# Nanobody changes at a helical surface of a DUF4326 protein

Target, a bacterial DUF4326 domain-containing protein: MIKIIKINKYKRLVNEYYIGRNFGNLEGSVLGNKFKINRDGDRKEVIEKYRKWLWKEVKKKEGKVWNELMMLVKEVKAGKDIYLSCWCKPLECHGDVIKSCIEWLIKEGH

Starting nanobody (VHH): QVQLQESGGGLVQAGGSLRLSCAASGNIDDISYTGWYRQAPGKERELVASISYRGRTDYADSVKGRFTISRDNAKNTVYLQMNSLKPEDTAVYYCAAGLAFIGYGGRSNEEYYNYWGQGTQVTVSS

This is the structural model for those sequences.
């Protein structure tokens, strides 16, 4: 189904989707967390801000964020295991919100 | 910071009807699901009905065809119309609201509902 993993840039997986920000030569995702620990709050506050931001994006049902989510939804509905990779594991992060969002979208009939 | 206030409970004869209301206030833009749960004495709390942000509804098998959940967005209020009431519908009815993307959103599992009302008693006599 959906797994959130710590990225290993030397051993990327099949059906792995990077969900972090720009990092060296690694291009950031449109799902990358726009909020930074310390600048925007502690880890819990940052994740809460990200959740609210993602909800607003999902309600639009259009744009780059929506299109990325719909691609991931299609992969999961096709029975594929997908891996969302970021630098934050084993700590909780915006990836947990993305997973819950995909599950919600499937439940809603997307 | 969401507050939920139930109303409309009471005593009713079997075969009768009641309409429960759940008025939401506070930071309500975050609500992705609202549901009604009930708990009879000595029993586990169970989901009765839920309605999503998009208006998708789900019902417990025991109430399908008799109960209808609906929403009035202008009043920030969710209703449960309960028709053809039976003594086994006797319970405390709780309104609950779930925030978008916390846990397993939209499931009937109580852990995914972040805010709860105080409950309203429904008693159906034979």
């Amino acid at each position: 189904m959906i797994k959130i993993i710590k990225i290993n840039k030397y051993k990327r997986l099949v059906n792995e989707y990077y969900i972090g920000r720009n990092f060296g030569n690694l291009e950031g995702s449109v799902l990358g967390n726009k909020f930074k620990i310390n600048r925007d709050g502690d880890r819990k506050e940052v994740i809460e801000k990200y959740r609210k931001w993602l909800w607003k994006e999902v309600k639009k049902k259009e744009g780059k964020v929506w299109n990325e989510l719909m691609m991931l939804v299609k992969e999961v509905k096709a029975g594929k295991d997908i891996y969302l990779s970021c630098w934050c594991k084993p700590l909780e992060c915006h990836g947990d919100v993305i997973k819950s969002c995909i599950e919600w979208l499937i439940k809603e009939g997307h | 910071q969401v507050q939920l206030q139930e109303s409309g409970g009471g005593l009713v004869q079997a075969g009768g009807s009641l309409r429960l209301s759940c008025a939401a206030s506070g930071n309500i833009d975050d609500i992705s699901y609202t549901g009604w749960y009930r708990q009879a004495p000595g029993k586990e709390r169970e989901l009765v009905a839920s309605i999503s942000y998009r208006g998708r509804t789900d019902y417990a098998d025991s109430v399908k065809g008799r109960f209808t959940i609906s929403r009035d967005n202008a009043k920030n209020t969710v209703y449960l119309q309960m028709n053809s009431l039976k003594p086994e519908d006797t319970a405390v009815y709780y309104c609950a609201a779930g925030l978008a993307f916390i846990g397993y959103g939209g499931r009937s599992n109580e852990e995914y509902y972040n805010y709860w009302g105080q409950g309203t008693q429904v008693t159906v006599s034979s």

The site was largely helical, with target residues W55 and W104 lying among charged neighbours such as E48, R51, K59 and E108. All three CDR loops of the binder reached it. Numbering is sequential along each chain and follows no antibody scheme.

All structures and binding outcomes were computed, and none was tested by experiment. Each round applied changes to the template, the best binder design up to that point.

## Round 1

Y to F at position 53 and L to Y at position 99 together came out behind in the prediction. In the template, binder Y53 lay against target W55 and K59, and binder L99 against target R51. The variant could not be placed reliably, so the missing hydroxyl at 53 and the added bulk at 99 both remained possible causes.

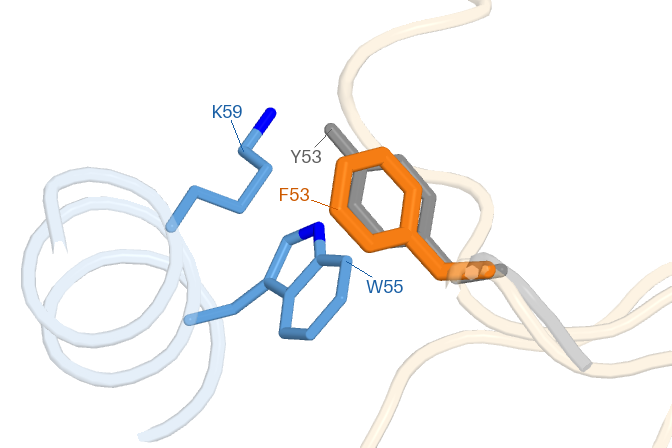
Y to F at position 53 beside target W55 and K59, with the old side chain gray, the new one orange and target residues blue. Throughout, dashed lines are the polar contacts of just the one model drawn; some don't hold up in repeat predictions, and the text doesn't count them.

## Round 2

D to N at position 29 with Y to T at position 53 gave a predicted loss. Binder D29 had hydrogen-bonded to target W55 through its backbone, which asparagine could also do. Threonine, however, is much shorter than the tyrosine that reached target W55 and K59. No dependable model showed whether that mattered.

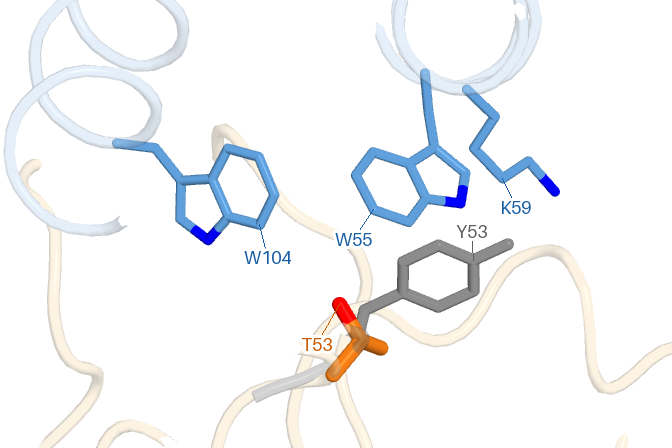
Y to T at position 53, with target W55, K59 and W104.

## Round 3

Predicted affinity was lower after D to F at position 30, A to I at position 100 and I to Y at position 102. All three original residues had contacted target R51, binder D30 through a salt bridge. Removing that charge and adding bulk may have disturbed the cluster, although the new arrangement was uncertain.

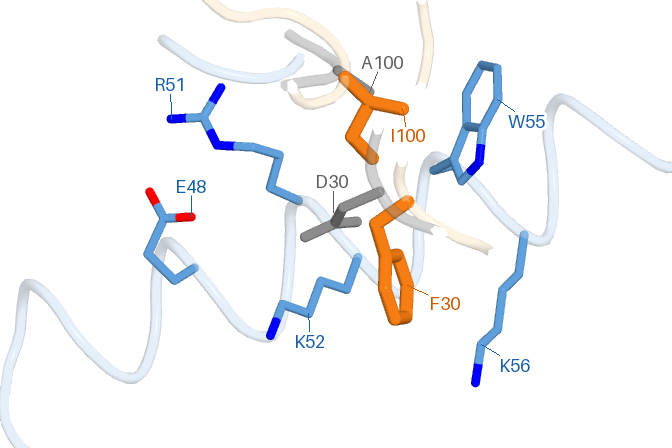
D to F at position 30 and A to I at position 100, near target R51, K52 and W55.

## Round 4

The combination of D to M at position 29, F to H at position 101 and I to E at position 102 was disfavored by the calculation. Binder F101 had occupied a largely hydrophobic pocket formed by target R51, L54, W55, V58, V97, S100, C101 and W104. The more polar histidine plausibly suited it less well, but the variant gave no reliable structure to check.

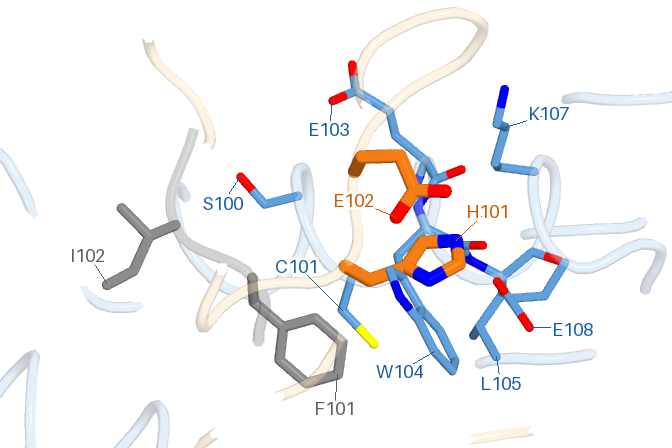
F to H at position 101 and I to E at position 102, overlaid on the template's pose near target S100, E103 and W104.

## Round 5

D to I at position 29, R to Y at position 56 and A to F at position 100 produced a large predicted loss. Binder R56 had hydrogen-bonded to the backbone of target K107, while binder A100 sat against target W55. A ring at 100 may have been too big, though the binding mode was unresolved.

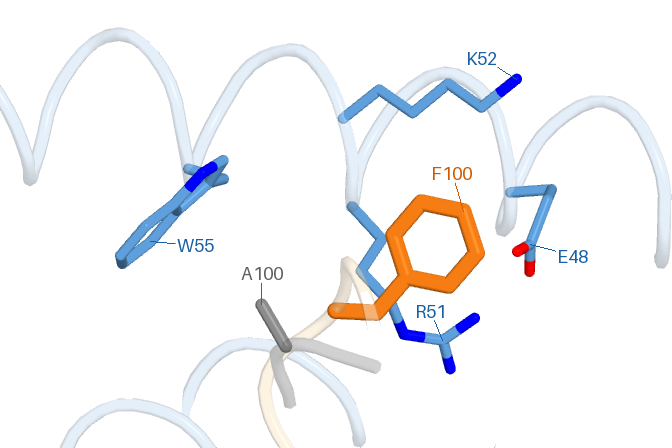
A to F at position 100, with target E48, R51, K52 and W55.

## Round 6

D to E at position 30 left predicted affinity about the same, and the template was kept. Binder D30 had formed a salt bridge with target R51 while lying near the like-charged target E48. The longer glutamate paired with target K52 instead, apparently an even trade. New hydrogen bonds from the binder's D29 backbone to target K59 and from binder R54 to target H110 brought no net advantage.

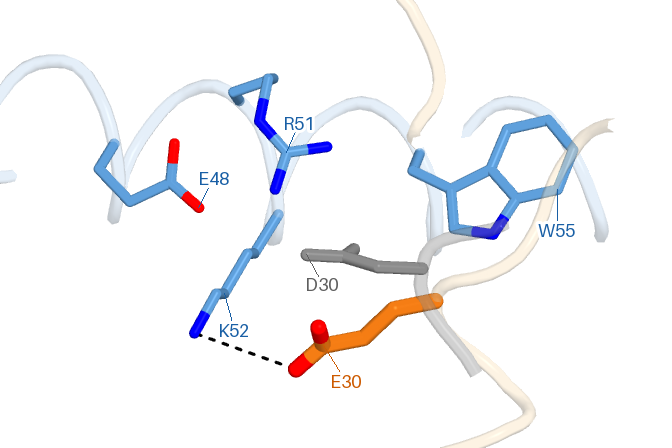
D to E at position 30, with target E48, R51, K52 and W55.

## Round 7

S to A at position 32 and I to R at position 102 came out ahead in the prediction, and both entered the template. Binder S32 had touched target W55, whereas the nonpolar alanine reached target W104 as well. Binder R102 kept isoleucine's contact with target R51 and added a salt bridge to target E48, which may have offset the repulsion between the arginines. The binder's D29 backbone also gained a hydrogen bond to target K59. Neither change was tested alone.

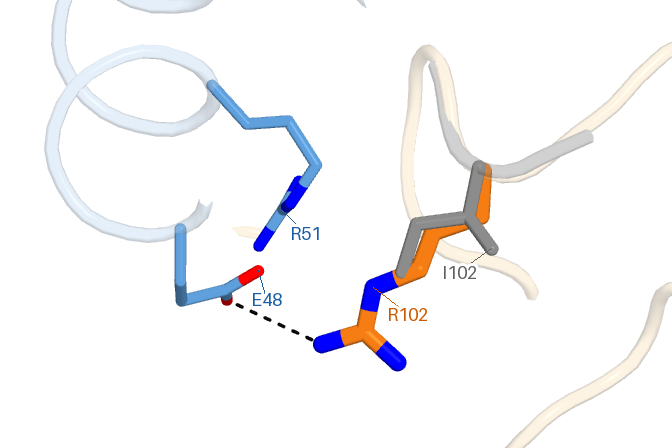
I to R at position 102, with target E48 and R51.

## Round 8

Predicted affinity was much lower with S to T at position 52, A to D at position 100 and F to S at position 101. Binder S52 had hydrogen-bonded to target E108, and binder A100 and F101 had supplied nonpolar contact around target W55. No trustworthy complex emerged, but serine could hardly have filled the space left by phenylalanine.

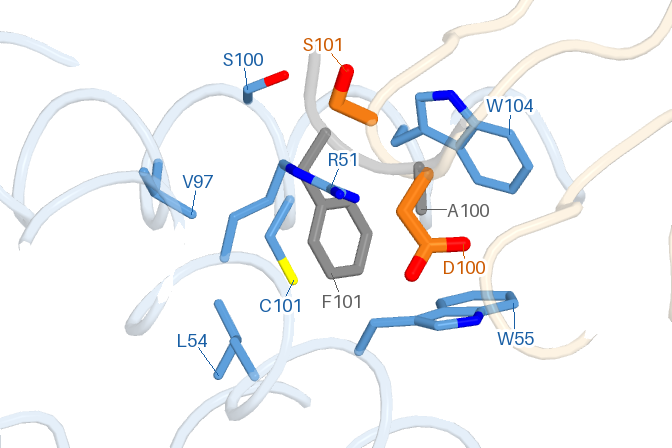
F to S at position 101 and A to D at position 100, overlaid on the template's pose near target R51, W55 and W104.

## Round 9

On its own, Y to K at position 53 was strongly disfavored by the calculation. The tyrosine had rested on target W55, and with lysine the binder could not be positioned with confidence. Loss of the flat ring, or a new positive charge near target K59 and K61, could have been responsible.

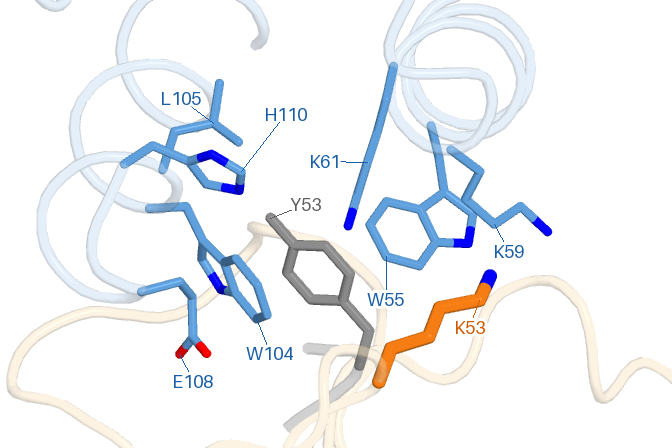
Y to K at position 53, overlaid on the template's pose near target W55, K59 and K61.

## Round 10

A to E at position 100 and G to Y at position 103 came out far behind in the prediction. The backbones of binder A100 and G103 had hydrogen-bonded to target R51 and S100, respectively. Such a close approach probably left little room for larger side chains, although the variant's geometry was too uncertain to confirm this.

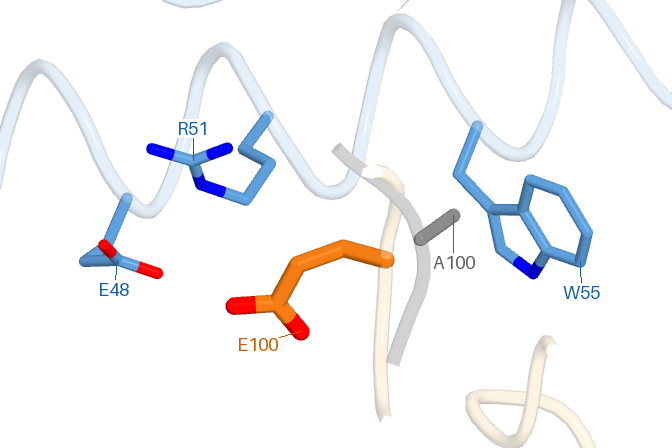
A to E at position 100, with target E48, R51 and W55.

## Round 11

R to F at position 54 brought a large predicted gain and was carried forward. The arginine had hydrogen-bonded to target H110 and the target's E108 backbone, but it also placed a positive charge beside target K61. Phenylalanine instead settled against target V58, K59, K61 and W104. Relief of repulsion and contact with nonpolar surface, which lysine stems can also provide, probably outweighed the lost bonds.

Elsewhere, binder Y104 shifted from target E103 to target W104, and binder D30 drew closer to target W55 and E48. Binder D29 lost its backbone bond to target K59, and binder L99 eased away from target R51.

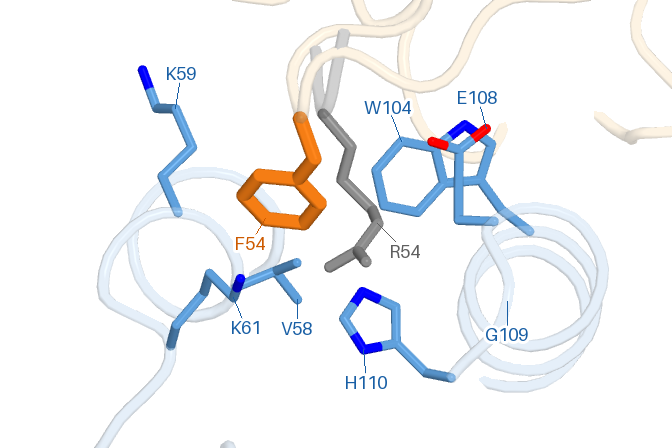
R to F at position 54, with target V58, K59, K61, W104, E108 and H110.

## Round 12

The single change F to L at position 101 was expected to hurt binding. Leucine still met target R51, L54, W55, V97 and C101, but no longer reached target V58, S100 or W104. Hydrophobic character alone therefore seemed insufficient, with the pocket better matched by the broader aromatic ring.

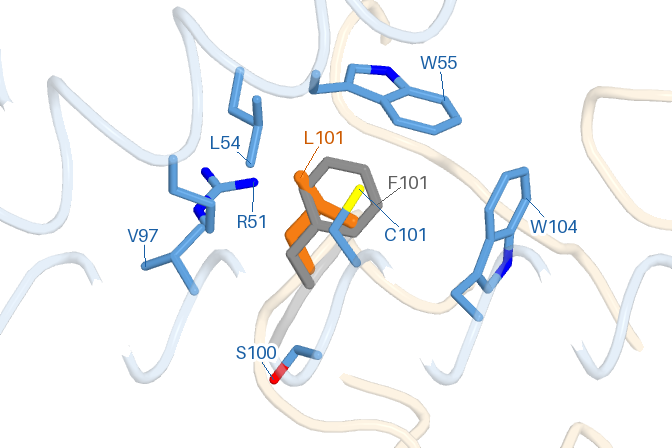
F to L at position 101, with target L54, W55, V97 and W104.

## Round 13

A large predicted loss followed Y to W at position 33, R to Q at position 56 and L to Q at position 99. Binder Y33 had contacted target W104, binder R56 had lain along target E108, and binder L99 had only grazed target R51. Without a reliable model of the variant, the contacts did not explain the result.

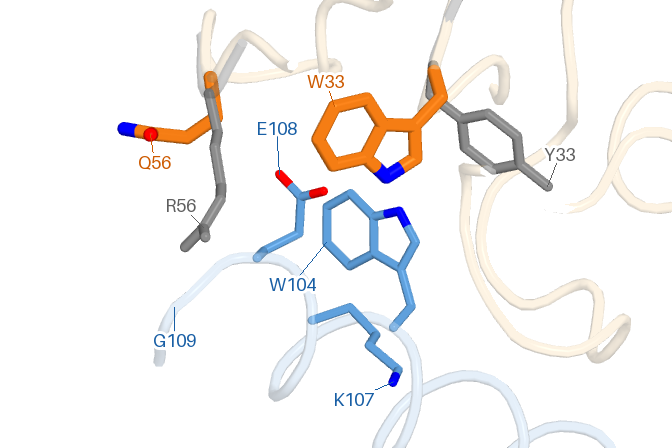
R to Q at position 56 and Y to W at position 33, overlaid on the template's pose near target W104, K107 and E108.

## Round 14

A to L at position 100 with G to K at position 103 was heavily disfavored by the calculation. Leucine touched target W55 and W104 but lacked alanine's backbone hydrogen bond to target R51. Lysine lost glycine's bond to target S100 and found no lasting partner. Binder F101 also lost contact with target W104, suggesting that the larger residues had displaced the loop.

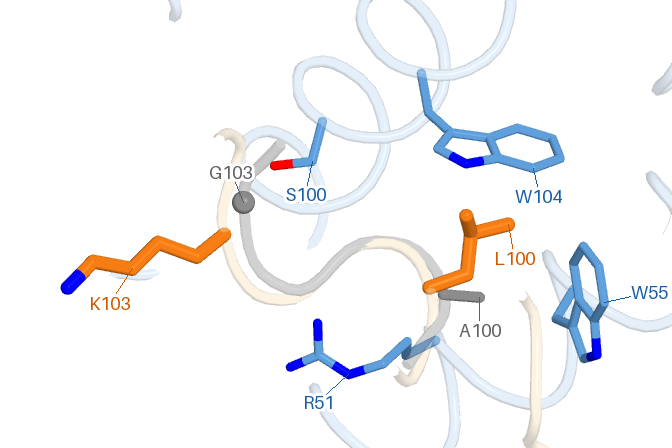
A to L at position 100 and G to K at position 103, with target R51, W55, S100 and W104.

## Round 15

Predicted affinity was higher after D to E at position 58, Y to D at position 104 and E to R at position 111, and all three joined the template. Binder Y104 had leaned on target W104 and K107, whereas aspartate only brushed these and target E103. Binder positions 58 and 111 had no persistent target contact before or after. Binder D30 moved away from target W55 and the like-charged target E48, but the contacts offered no clear explanation.

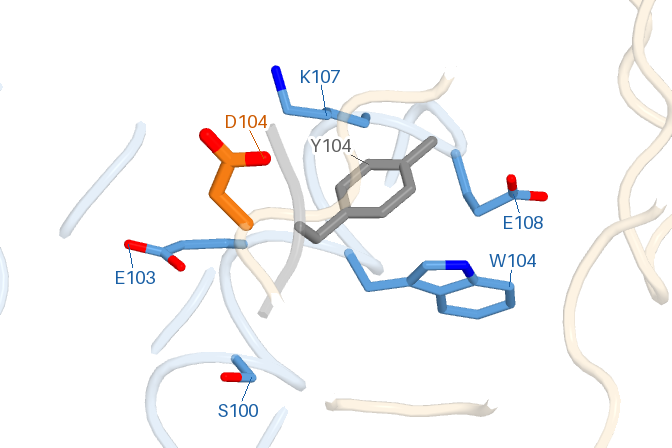
Y to D at position 104, with target E103, W104 and K107.

## Round 16

F to L at position 101, applied to the updated template, came out behind in the prediction. As in round 12, leucine fell short of target V58, S100 and W104, and here binder Y33 also lost contact with target W104. The agreement across two templates supported a preference for phenylalanine.

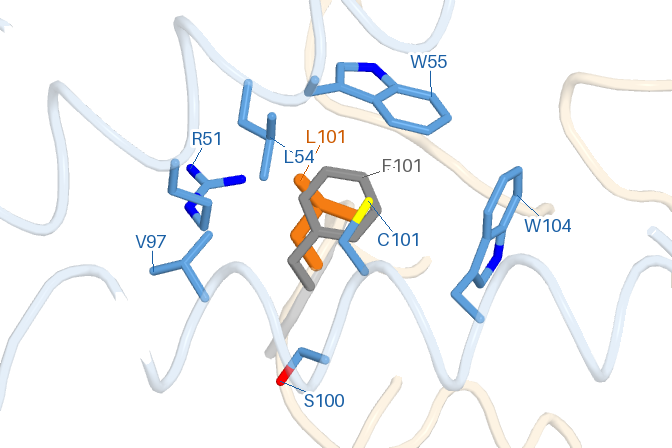
F to L at position 101, with target R51, W55, C101 and W104.

## Round 17

D to L at position 29, Y to F at position 53 and F to M at position 54 were together expected to hurt binding greatly. Binder L29 kept the backbone bond to target W55 and added one to target K59, and binder F53 retained the tyrosine's partners. Methionine gave up target V58 and K59 while gaining target E108, and binder Y33 parted from target W104. These shifts made position 54 a plausible but unproven cause.

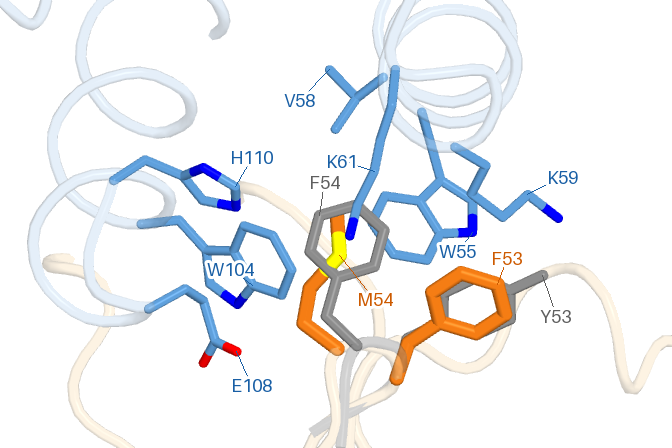
F to M at position 54 and Y to F at position 53, with target W55, V58, K59 and K61.

## Round 18

With D to Y at position 30, S to M at position 52 and F to L at position 101, predicted affinity was far lower. Tyrosine exchanged the salt bridge to target R51 for contact with target K52, W55 and K56. Methionine touched target W104 and E108 without serine's hydrogen bond to the latter, and leucine again underfilled the pocket. Binder R56 also lost its bond to target K107. New backbone bonds from binder F54 and L101 apparently did not compensate.

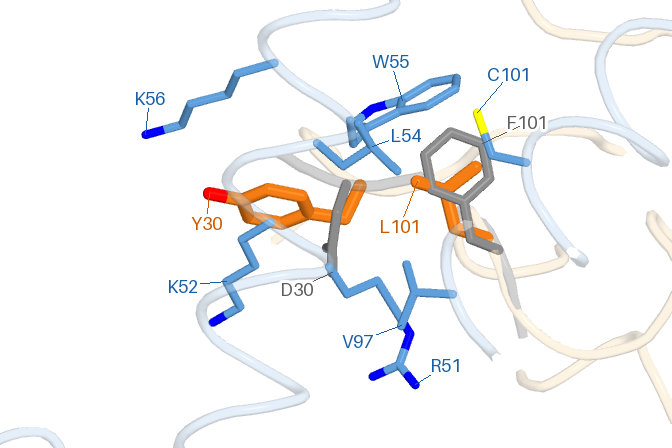
F to L at position 101 and D to Y at position 30, with target R51, K52, W55 and V97.

## Round 19

D to Y at position 30 and R to Y at position 56 gave a predicted loss. Binder Y30 touched target K52 in place of the salt bridge to target R51, and binder Y56 stayed against target E108 without bonding to target K107. Binder A100 lost its backbone bond to target R51, while binder F101 gained backbone bonds to target R51 and S100. The rings seemed poor substitutes for the polar links, though their effects were not separated.

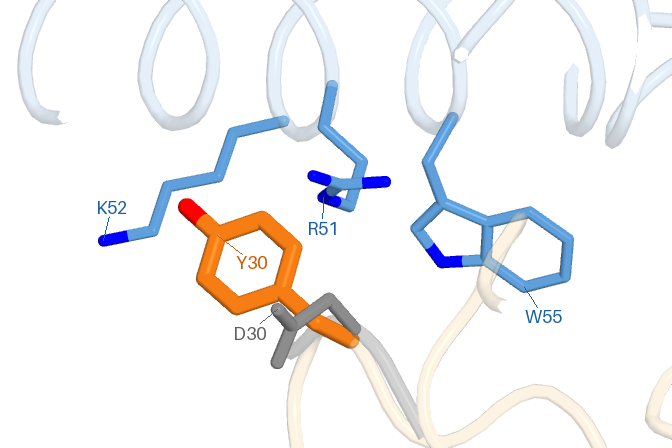
D to Y at position 30, with target R51, K52 and W55.

## The resulting design

The best design was the template from round 15, which came out far ahead of the start in the prediction and had a confidently modelled interface. It carried the new binder residues A32, F54, E58, R102, D104 and R111.

Final sequence: QVQLQESGGGLVQAGGSLRLSCAASGNIDDIAYTGWYRQAPGKERELVASISYFGRTEYADSVKGRFTISRDNAKNTVYLQMNSLKPEDTAVYYCAAGLAFRGDGGRSNERYYNYWGQGTQVTVSS

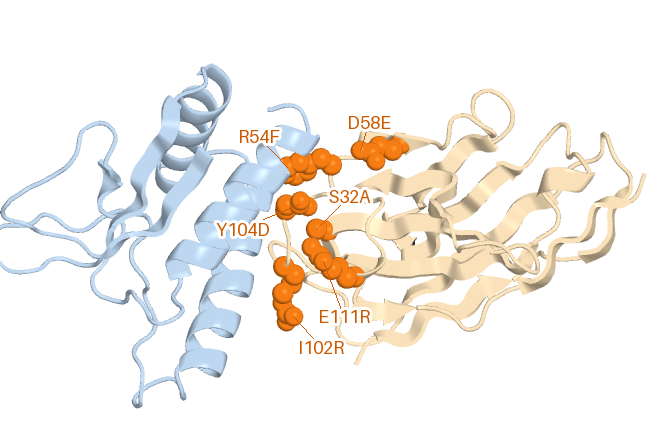
The final complex, with the target pale blue, the binder pale orange and side chains that differ from the start as orange spheres.

## What the predictions favored

The predictions favored aromatic binder residues around target W55 and W104. Single changes gave the firmest evidence: phenylalanine was preferred to leucine in the pocket at binder position 101, phenylalanine to arginine at 54, and tyrosine to lysine at 53. Binder A32 and Y33 extended this contact surface.

Evidence from combined changes pointed to small residues at binder positions 100 and 103, where the backbone bonded to target R51 and S100. Around this core, the favored design paired binder D30 with target R51, binder R102 with target E48, binder S52 and R107 with target E108, and binder R56 with the backbone of target K107. Glutamate served about as well as aspartate at position 30.

The calculations argued against positive charge at binder positions 53 and 54 and a smaller side chain at 101. Less directly, they disfavored bulk at 100 and 103 and the exchange of the surrounding salt bridges and hydrogen bonds for nonpolar contact.